Designing a minibinder against ribosomal protein bS18 alanine N-acetyltransferase

An exposed isoleucine on a β-strand marks the site on this target, the [ribosomal protein bS18]-alanine N-acetyltransferase from Gammaproteobacteria. Around it lie acidic, polar and hydrophobic side chains, which a helical minibinder of 63 residues approaches. All structures and effects on binding described here are computed estimates, not measurements.

Target sequence: MIRAAQQSDLEAIMQVEQAAHSHPWAASIMQRYLEKPDVCWVLEYQQRVVAHAVVSVIADQAELLTIAVHPDYQGQGFGKQMAQQVIAVANAASAEQLFLEVRESNASAIALYELLGFCETGRRRNYYPTSGGREDALLFALPLL

Starting binder: QLSKDELREIARIAYRMLKNIKEEARKIAEKVGSEEAEEIYEEIANILDDIRKKIFFLMNKLL

A model of the two together, with the target as the first chain:
Amino acid sequence: MIRAAQQSDLEAIMQVEQAAHSHPWAASIMQRYLEKPDVCWVLEYQQRVVAHAVVSVIADQAELLTIAVHPDYQGQGFGKQMAQQVIAVANAASAEQLFLEVRESNASAIALYELLGFCETGRRRNYYPTSGGREDALLFALPLL
Amino acid sequence: QLSKDELREIARIAYRMLKNIKEEARKIAEKVGSEEAEEIYEEIANILDDIRKKIFFLMNKLL
């Protein structure tokens, strides 16, 4: 079940974020977004938060700021369900487009976004840190209106 | 002091202007058709997207 996140979800969200991302957001940053209505979303499975996403809509432009599925629950369609909820949130807010950035090495996320209709719109060189240096970000957009 | 609605309107105008500049730059690069023109377009587009992202995060902080 996907629902809007609450402040009480912070610890569970951070456990997913830290498990899924090599360079996770700081808890203070996540907490700031949790203060905003309809920005943070969680997927509960068997009474556990197993995925989360942060989507912000400002002036008719939506951006997926982060998305994660706990590694133990990947490969079960939860990432697709979260991405579909993010699209629904952007649509409900009447956003014109939904933007995101993704590590070029994240083949599974890129495949999912292409399946959902996102198109690559650009690239930011050396945007993301890695263990041995940096890697590019791919920029994707989904037209909504 | 600006209202939240006025700040949103400033952001909307800025986003539209950046989108229009990017689209015109792409059209010019396509007409020229050289590898150099495409590289210049890509650099311009990245700068414009970076500006859009900075505006987005500033508005998130303010709103």

At the start, the binder's second helix makes most of the contacts. Its Phe56, Met59 and Asn60, with Leu63 just beyond, gather around the target's Ile58. Its Arg52 and Lys53 pair with the target's Glu63, and its Asp50 with the target's Arg124. From the first helix, Tyr15 and Arg16 reach the target's Gln61 and Glu96, respectively. Each candidate is made from the current lead and compared with it.

1. K53L with F56Y is predicted to weaken binding, so the starting design stays. The candidate has no reliable placement on the target. In the lead, Lys53 forms salt bridges with the target's Glu63 and Glu101, which leucine cannot do, and Phe56 lies against the target's Ser56, Ile58 and Glu63, where tyrosine would need room for a hydroxyl. Either replacement could be responsible.

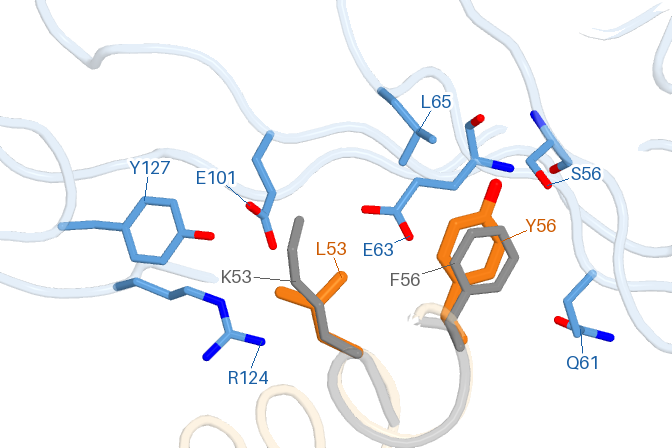
F56Y and K53L overlaid on the earlier pose near target Ser56, Glu63 and Glu101, with old side chains in gray, new ones in orange and target residues in blue. Dashes in these pictures mark polar contacts in a single prediction; the description keeps to bonds found in a majority of the models.

2. With F57R and N60D, the modelled interaction gets stronger, and this candidate becomes the current lead. Binder Asp60 keeps the asparagine's hydrogen bond to the target's Ser56 and its backbone hydrogen bond to Lys36. It adds a salt bridge to that lysine, and both hydrogen-bonds to and rests against the target's Tyr33. Arg57 gives up the phenylalanine's contact with target Leu65 and finds no consistent partner. The visible gains are at position 60, but the replacements arrive together and the credit cannot be divided.

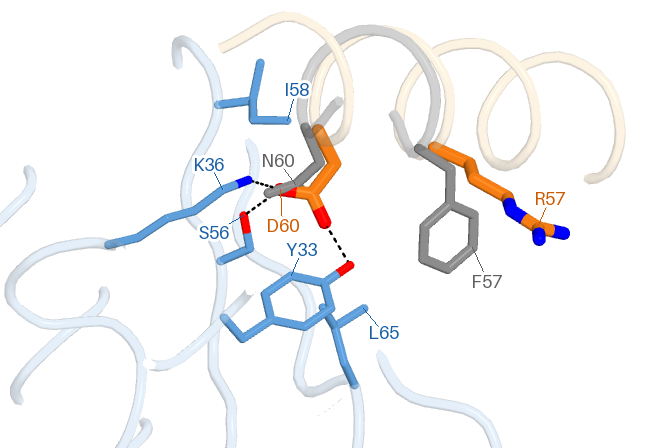
N60D and F57R, shown with target Tyr33, Lys36, Ser56, Ile58 and Leu65.

3. Y15F with D60N scores level with the current lead, which is retained. Binder Phe15 still touches the target's Gln61 and exchanges Ala59 for Ile58. Asn60 loses the salt bridge to target Lys36 and the hydrogen bond to Tyr33, while the binder's Arg57 picks up a hydrogen bond to target Tyr127. Either these changes offset each other, or the charge at position 60 matters less than its contacts suggest.

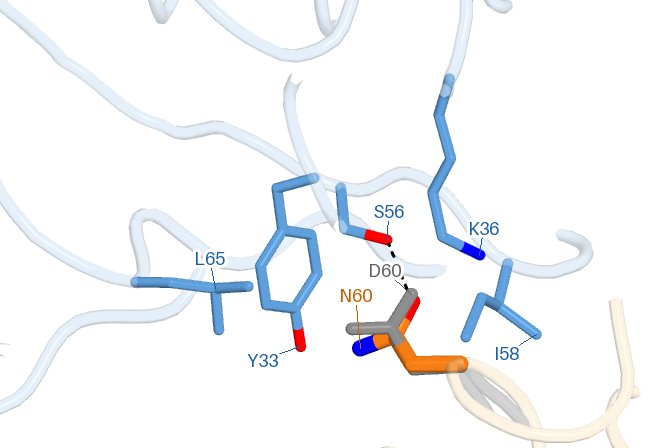
D60N beside target Tyr33, Lys36, Ser56 and Ile58.

4. R52H and D60E leave predicted binding essentially unchanged and are not kept. His52 still lies on the target's Gln61 and Phe99, without the arginine's hydrogen bond to Gln61 or salt bridge to Glu63. The longer Glu60 preserves the hydrogen bonds to target Tyr33 and Ser56 but not the salt bridge to Lys36. Binder Phe56 also reaches target Phe99. Neither lost salt bridge appears indispensable here.

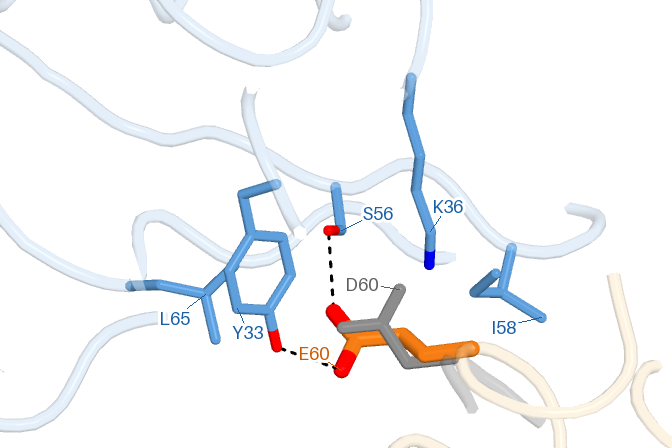
D60E among target Tyr33, Lys36, Ser56 and Ile58.

5. F56L with D60E is predicted to destabilize the complex, and the lead stands. No dependable pose emerges. Since Glu60 was tolerated in candidate 4, suspicion falls on Leu56. The lead's phenylalanine spans the target's Ser56, Ile58, Gln61 and Glu63, and a shorter, branched side chain may cover that surface poorly.

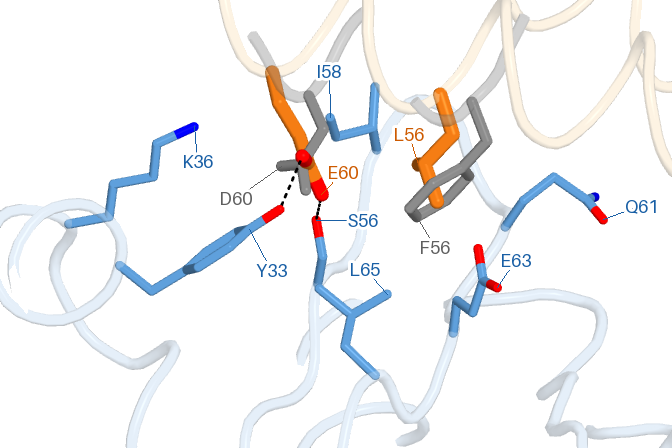
D60E and F56L, with target Tyr33, Lys36, Ser56, Ile58, Gln61 and Glu63.

6. The candidate carrying R52K and L63W scores below the current lead and is set aside. Its position on the target is uncertain. Lysine keeps the charge of Arg52, which engages the target's Gln61, Glu63 and Phe99, but has less reach and a smaller polar head. Tryptophan adds considerable bulk at the binder's C-terminus, where Leu63 only grazes target Lys36 and Ile58. This comparison cannot separate the effects.

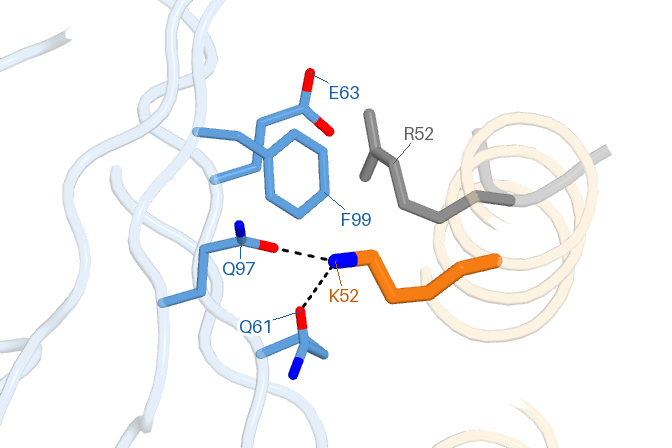
R52K near target Gln61, Glu63, Gln97 and Phe99.

7. For K53L with D60Y, the modelled interaction gets much weaker, and neither is carried forward. Again there is no trustworthy pose. Leu53 removes the charge facing the target's Glu63 and Glu101, as in candidate 1. Tyr60 puts a large ring where a small carboxylate fits among target Tyr33, Lys36 and Ser56. Both are plausible costs.

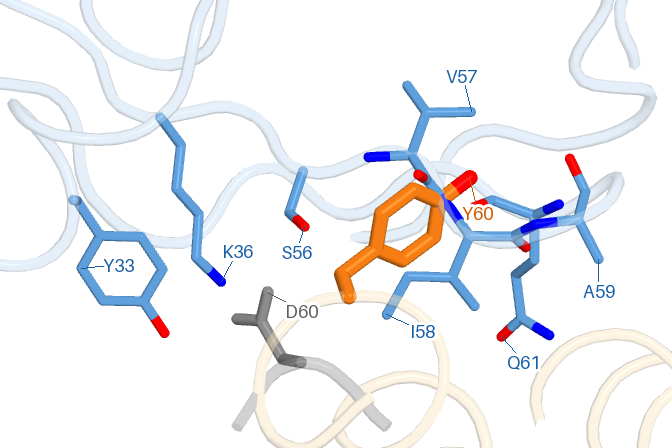
D60Y superimposed on the earlier pose, with target Tyr33, Lys36, Ser56 and Ile58.

8. K22R with D60N makes no appreciable difference to predicted binding, so the lead is unchanged. Arg22 turns a glancing contact with the target's Thr121 into a hydrogen bond to its backbone, and binder Asp49 gains a salt bridge with target Arg124. Asn60 keeps its bonds to target Ser56 and Lys36 but loses the salt bridge and the contact with Tyr33. The new polar contacts bring no net advantage.

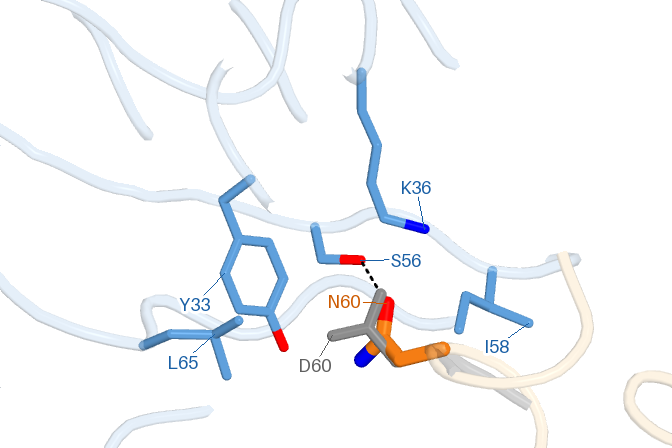
D60N with neighbouring target residues Tyr33, Lys36, Ser56 and Ile58.

9. Y15Q and D49Y are predicted to strengthen binding greatly, giving a new current lead. Where Tyr15 simply rested on the target's Ala59 and Gln61, Gln15 hydrogen-bonds to the backbone of target Ile58 and Asp60 while still touching Gln61. The target's Asp60, not to be confused with the binder's, also gains a salt bridge from binder Arg12. On the second helix, Tyr49 keeps the contact with target Leu139, lies against Glu101 and hydrogen-bonds to it. An amide suits exposed backbone, and a tyrosine offers both a broad surface and a donor near an acidic residue. Both replacements probably contribute, though neither is tested alone.

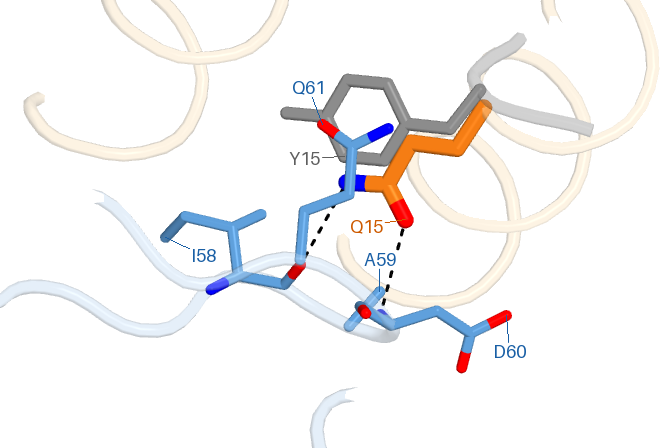
Y15Q alongside target Ile58, Ala59, Asp60 and Gln61.

10. R52L with D60I scores far below the current lead and is dropped. The candidate has no well-defined binding mode. Both replacements put hydrocarbon where the lead makes polar contacts: Arg52 with the target's Gln61 and Glu63, and binder Asp60 with the target's Tyr33, Lys36 and Ser56. The substitutes tolerated so far at these positions can all form hydrogen bonds, so losing that ability is a likely cause.

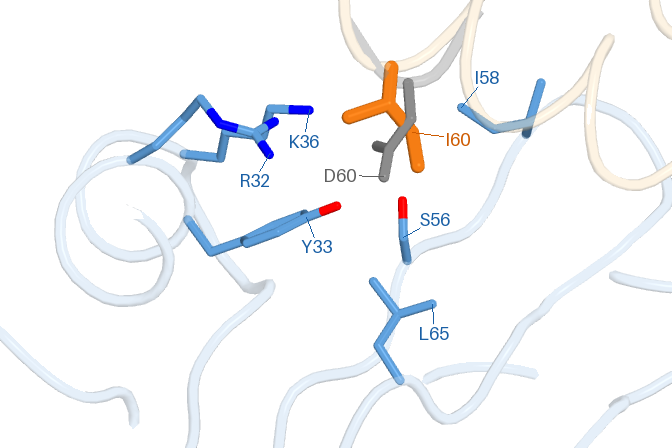
D60I placed on the earlier pose, near target Tyr33, Lys36, Ser56 and Ile58.

11. D50E with F56Y is predicted to destabilize the complex severely, and the lead remains. The contacts do not explain this. Glu50 keeps the salt bridge to the target's Arg124, and Tyr56 retains the phenylalanine's neighbours while adding hydrogen bonds to target Ser56. Binder Leu63 does lose its contact with target Ile58, but binder Asp60 gains one. A hydrogen bond seen in a model is no guarantee of a better interface.

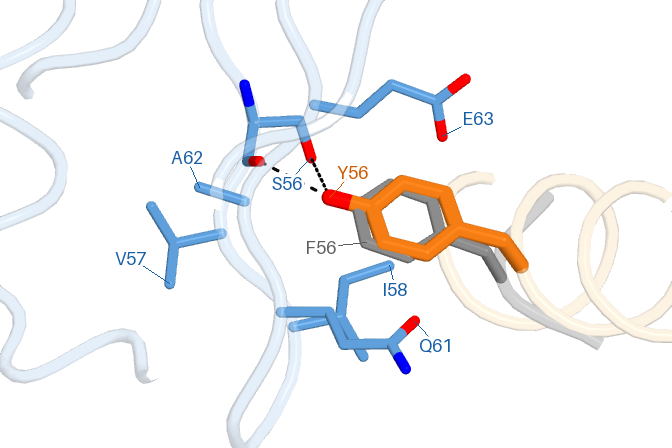
F56Y against target Ser56, Ile58, Gln61 and Glu63.

12. Combining F56W with D60N weakens predicted binding, so the current lead holds. Trp56 covers the same target residues as the phenylalanine and reaches Ala62 too. Around it, however, binder Arg52, Lys53 and Leu63 lose their packing against target Gln61, Glu63 and Ile58, respectively. Asn60 again lets go of target Tyr33 and the Lys36 salt bridge, but that replacement was tolerated earlier. The larger indole may be holding its neighbours away from the target.

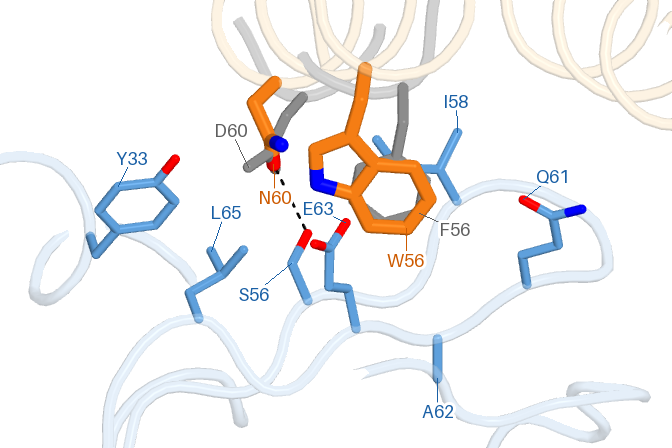
F56W and D60N, with target Tyr33, Ser56, Ile58, Gln61, Ala62 and Glu63.

13. With A11K and R16K, the modelled interaction becomes far weaker, and the candidate is discarded. It cannot be placed with confidence. Binder Ala11 sits just within reach of the target's Ile58 and Ala59, where a long, charged side chain may not fit. Lys16 keeps the positive charge but may not reproduce the arginine's salt bridge to target Asp60.

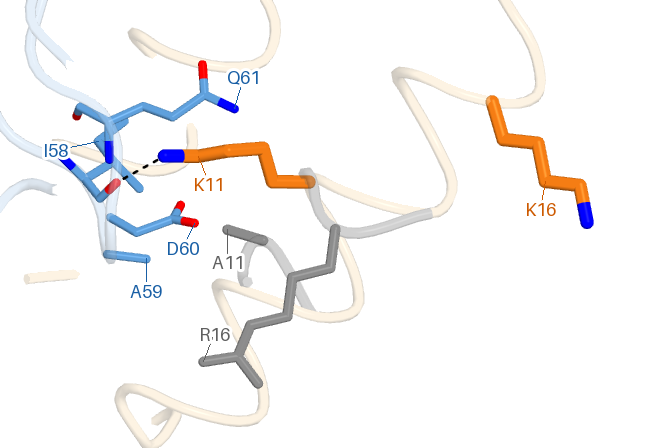
A11K and R16K beside target Ile58, Ala59, Asp60 and Gln61.

14. M59F with D60N scores about the same as the current lead and is not adopted. Phe59 rests on the target's Ile58 just as the methionine does, and the ring finds no further partner. Asn60 keeps its bonds to target Ser56 and Lys36, without the salt bridge, and contacts Ile58 instead of Tyr33. Position 59 seems able to take either hydrophobic shape.

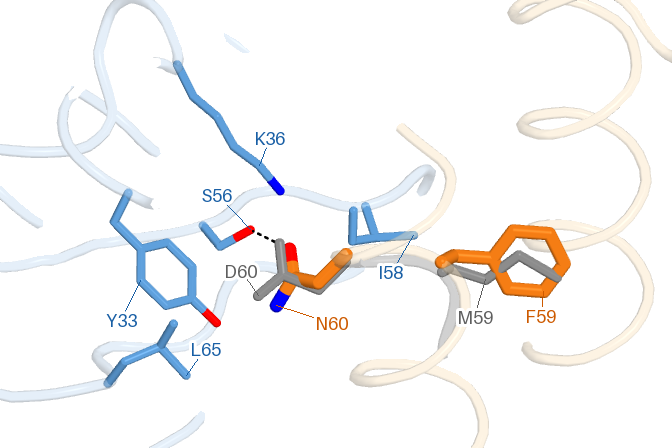
D60N and M59F around target Ile58, with Tyr33, Lys36 and Ser56.

15. A11L with F56Y is predicted to weaken binding sharply, leaving the lead in place. No convincing pose is found. Leucine may crowd the target's Ile58 and Ala59, and tyrosine again adds a hydroxyl to the ring that spans target Ser56 to Glu63. Both larger residues at position 11, and every Tyr56, have come with losses, though always alongside another replacement.

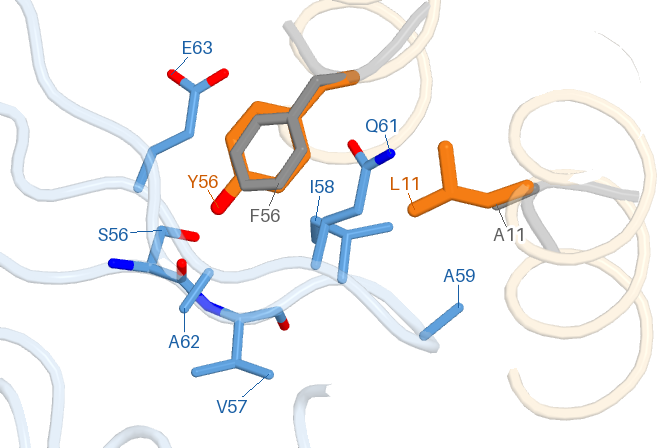
F56Y and A11L laid over the earlier pose, with target Ser56, Ile58, Ala59, Gln61 and Glu63.

16. The pair Q15I and L63V scores well below the current lead, by a wide margin, and is rejected. Its docking is unresolved. Isoleucine cannot make the hydrogen bonds that Gln15 forms with the backbone of target Ile58 and Asp60, and valine shortens the side chain that touches target Ile58 from position 63. The lost hydrogen bonds are the more obvious suspect, but that is an inference.

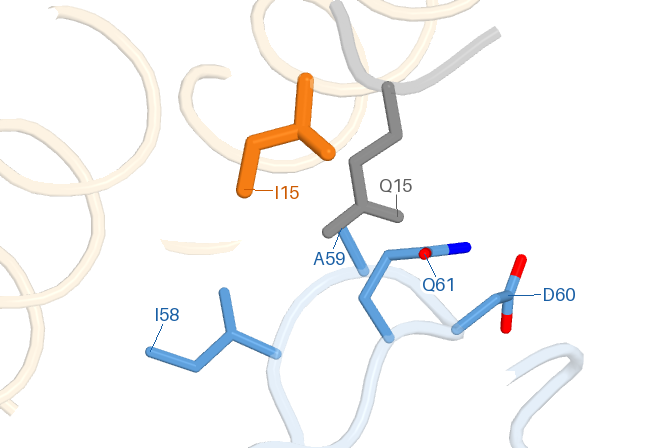
Q15I next to target Ile58, Ala59, Asp60 and Gln61.

17. R52K with F56M is predicted to stabilize the complex, and this candidate takes over as the current lead. Lys52 still lies on the target's Gln61 and Phe99 and hydrogen-bonds to Gln61, and it trades the Glu63 salt bridge for a hydrogen bond to Gln97. Met56 keeps target Ile58 and Gln61, leaves Ser56 and Glu63, and reaches Phe99. Binder Arg57 now pairs with target Glu63 and Tyr49 also touches Phe99, while binder Asp60 loses its salt bridge to Lys36. A flexible, unbranched methionine may fit this surface better than a ring or a leucine. The result also points to Trp63 as the likelier problem in candidate 6, although the surroundings of Lys52 have changed.

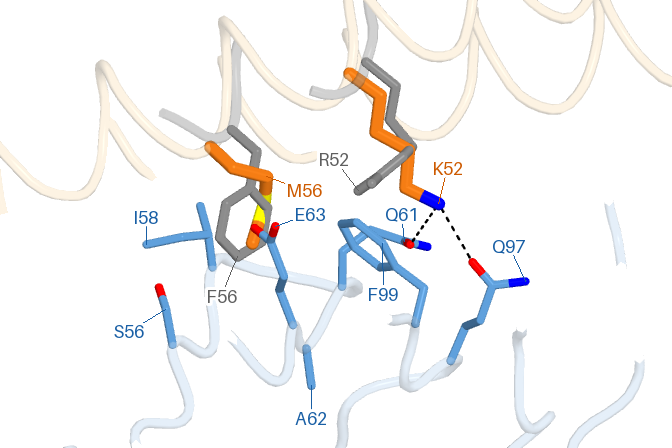
F56M and R52K with target Ile58, Gln61, Glu63, Gln97 and Phe99.

18. R16D with R57L makes the modelled interaction much weaker, and the lead is kept. Asp16 replaces a salt bridge to the target's Asp60 with a negative charge close to both that residue and Glu96. Leu57 abandons the salt bridge to target Glu63 and only brushes Tyr33. A new salt bridge from binder Lys19 to target Glu96 does not compensate. Stripping positive charge from an acidic surface, and adding repulsion, is the likely explanation.

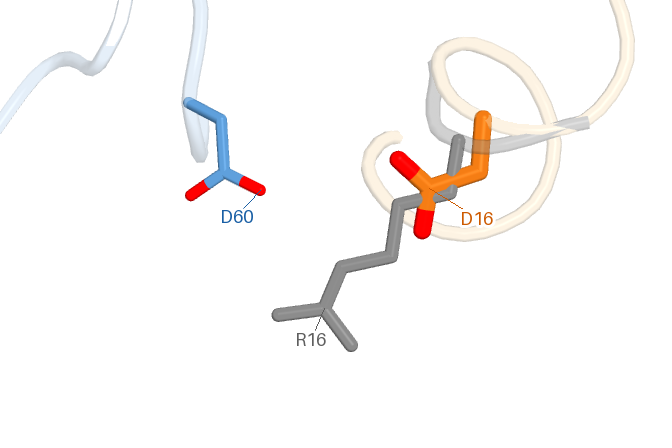
R16D facing target Asp60.

19. Q15H with K52H scores below the current lead and is not taken up. His15 hydrogen-bonds to the target's Asp60 but no longer makes the glutamine's bonds to the loop backbone, and binder Arg12 and Arg16 lose their salt bridges to that aspartate. His52 stays on target Gln61 and Phe99 without hydrogen-bonding to Gln61 or Gln97. Since His52 was tolerated in candidate 4, the disturbance around position 15 may matter more.

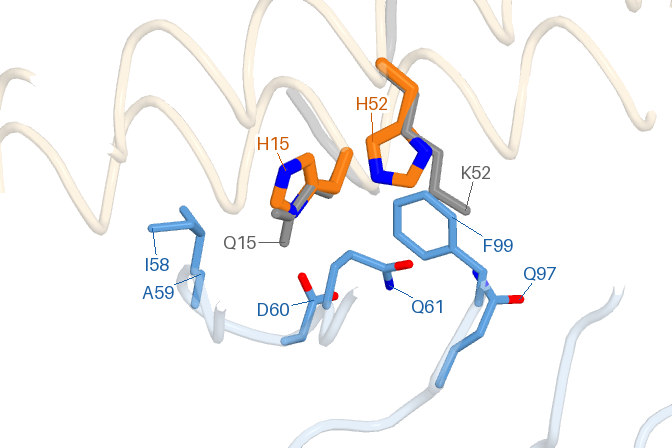
Q15H and K52H, with target Ile58, Asp60, Gln61, Gln97 and Phe99.

The best design overall is candidate 17, which carries Y15Q, D49Y, R52K, F56M, F57R and N60D. It scores far above the starting design, and its interface is predicted with confidence.

Final binder: QLSKDELREIARIAQRMLKNIKEEARKIAEKVGSEEAEEIYEEIANILYDIKKKIMRLMDKLL

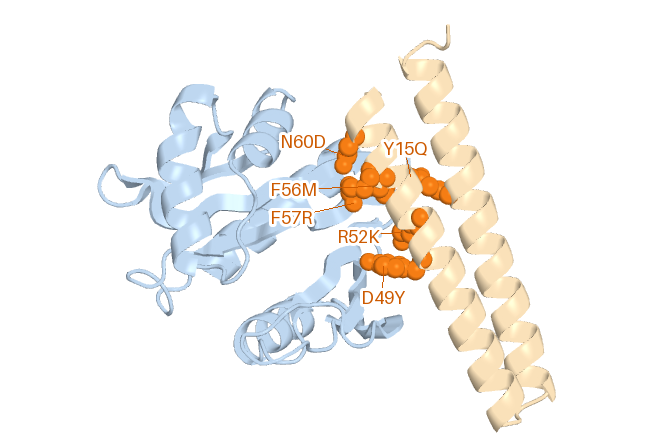
The final complex, with the target in pale blue, the binder in pale orange and side chains that differ from the start as orange spheres.

The predictions favor a binder that covers the target's Ile58 and Phe99 with well-fitted hydrophobic groups: a flexible methionine at 56, methionine or phenylalanine at 59, leucine at 63, and a tyrosine at 49 that also hydrogen-bonds to target Glu101. They favor glutamine at 15 to bind the backbone of the target's Ile58 and Asp60, and lysine at 52 to reach its Gln61 and Gln97. Binder position 60 suits aspartate, asparagine or glutamate, which can hydrogen-bond to target Ser56.

The favored charges complement the target, with Arg12 and Arg16 facing its Asp60, Lys53 and Arg57 facing its Glu63, and Asp50 facing its Arg124. Because replacements came in pairs, the cautions are tentative. The predictions argue against tyrosine, tryptophan or leucine at 56, added bulk at 11, an acid at 16, tryptophan or valine at 63, and hydrophobic replacements for the polar side chains at 15, 52, 53, 57 and 60 in the final design.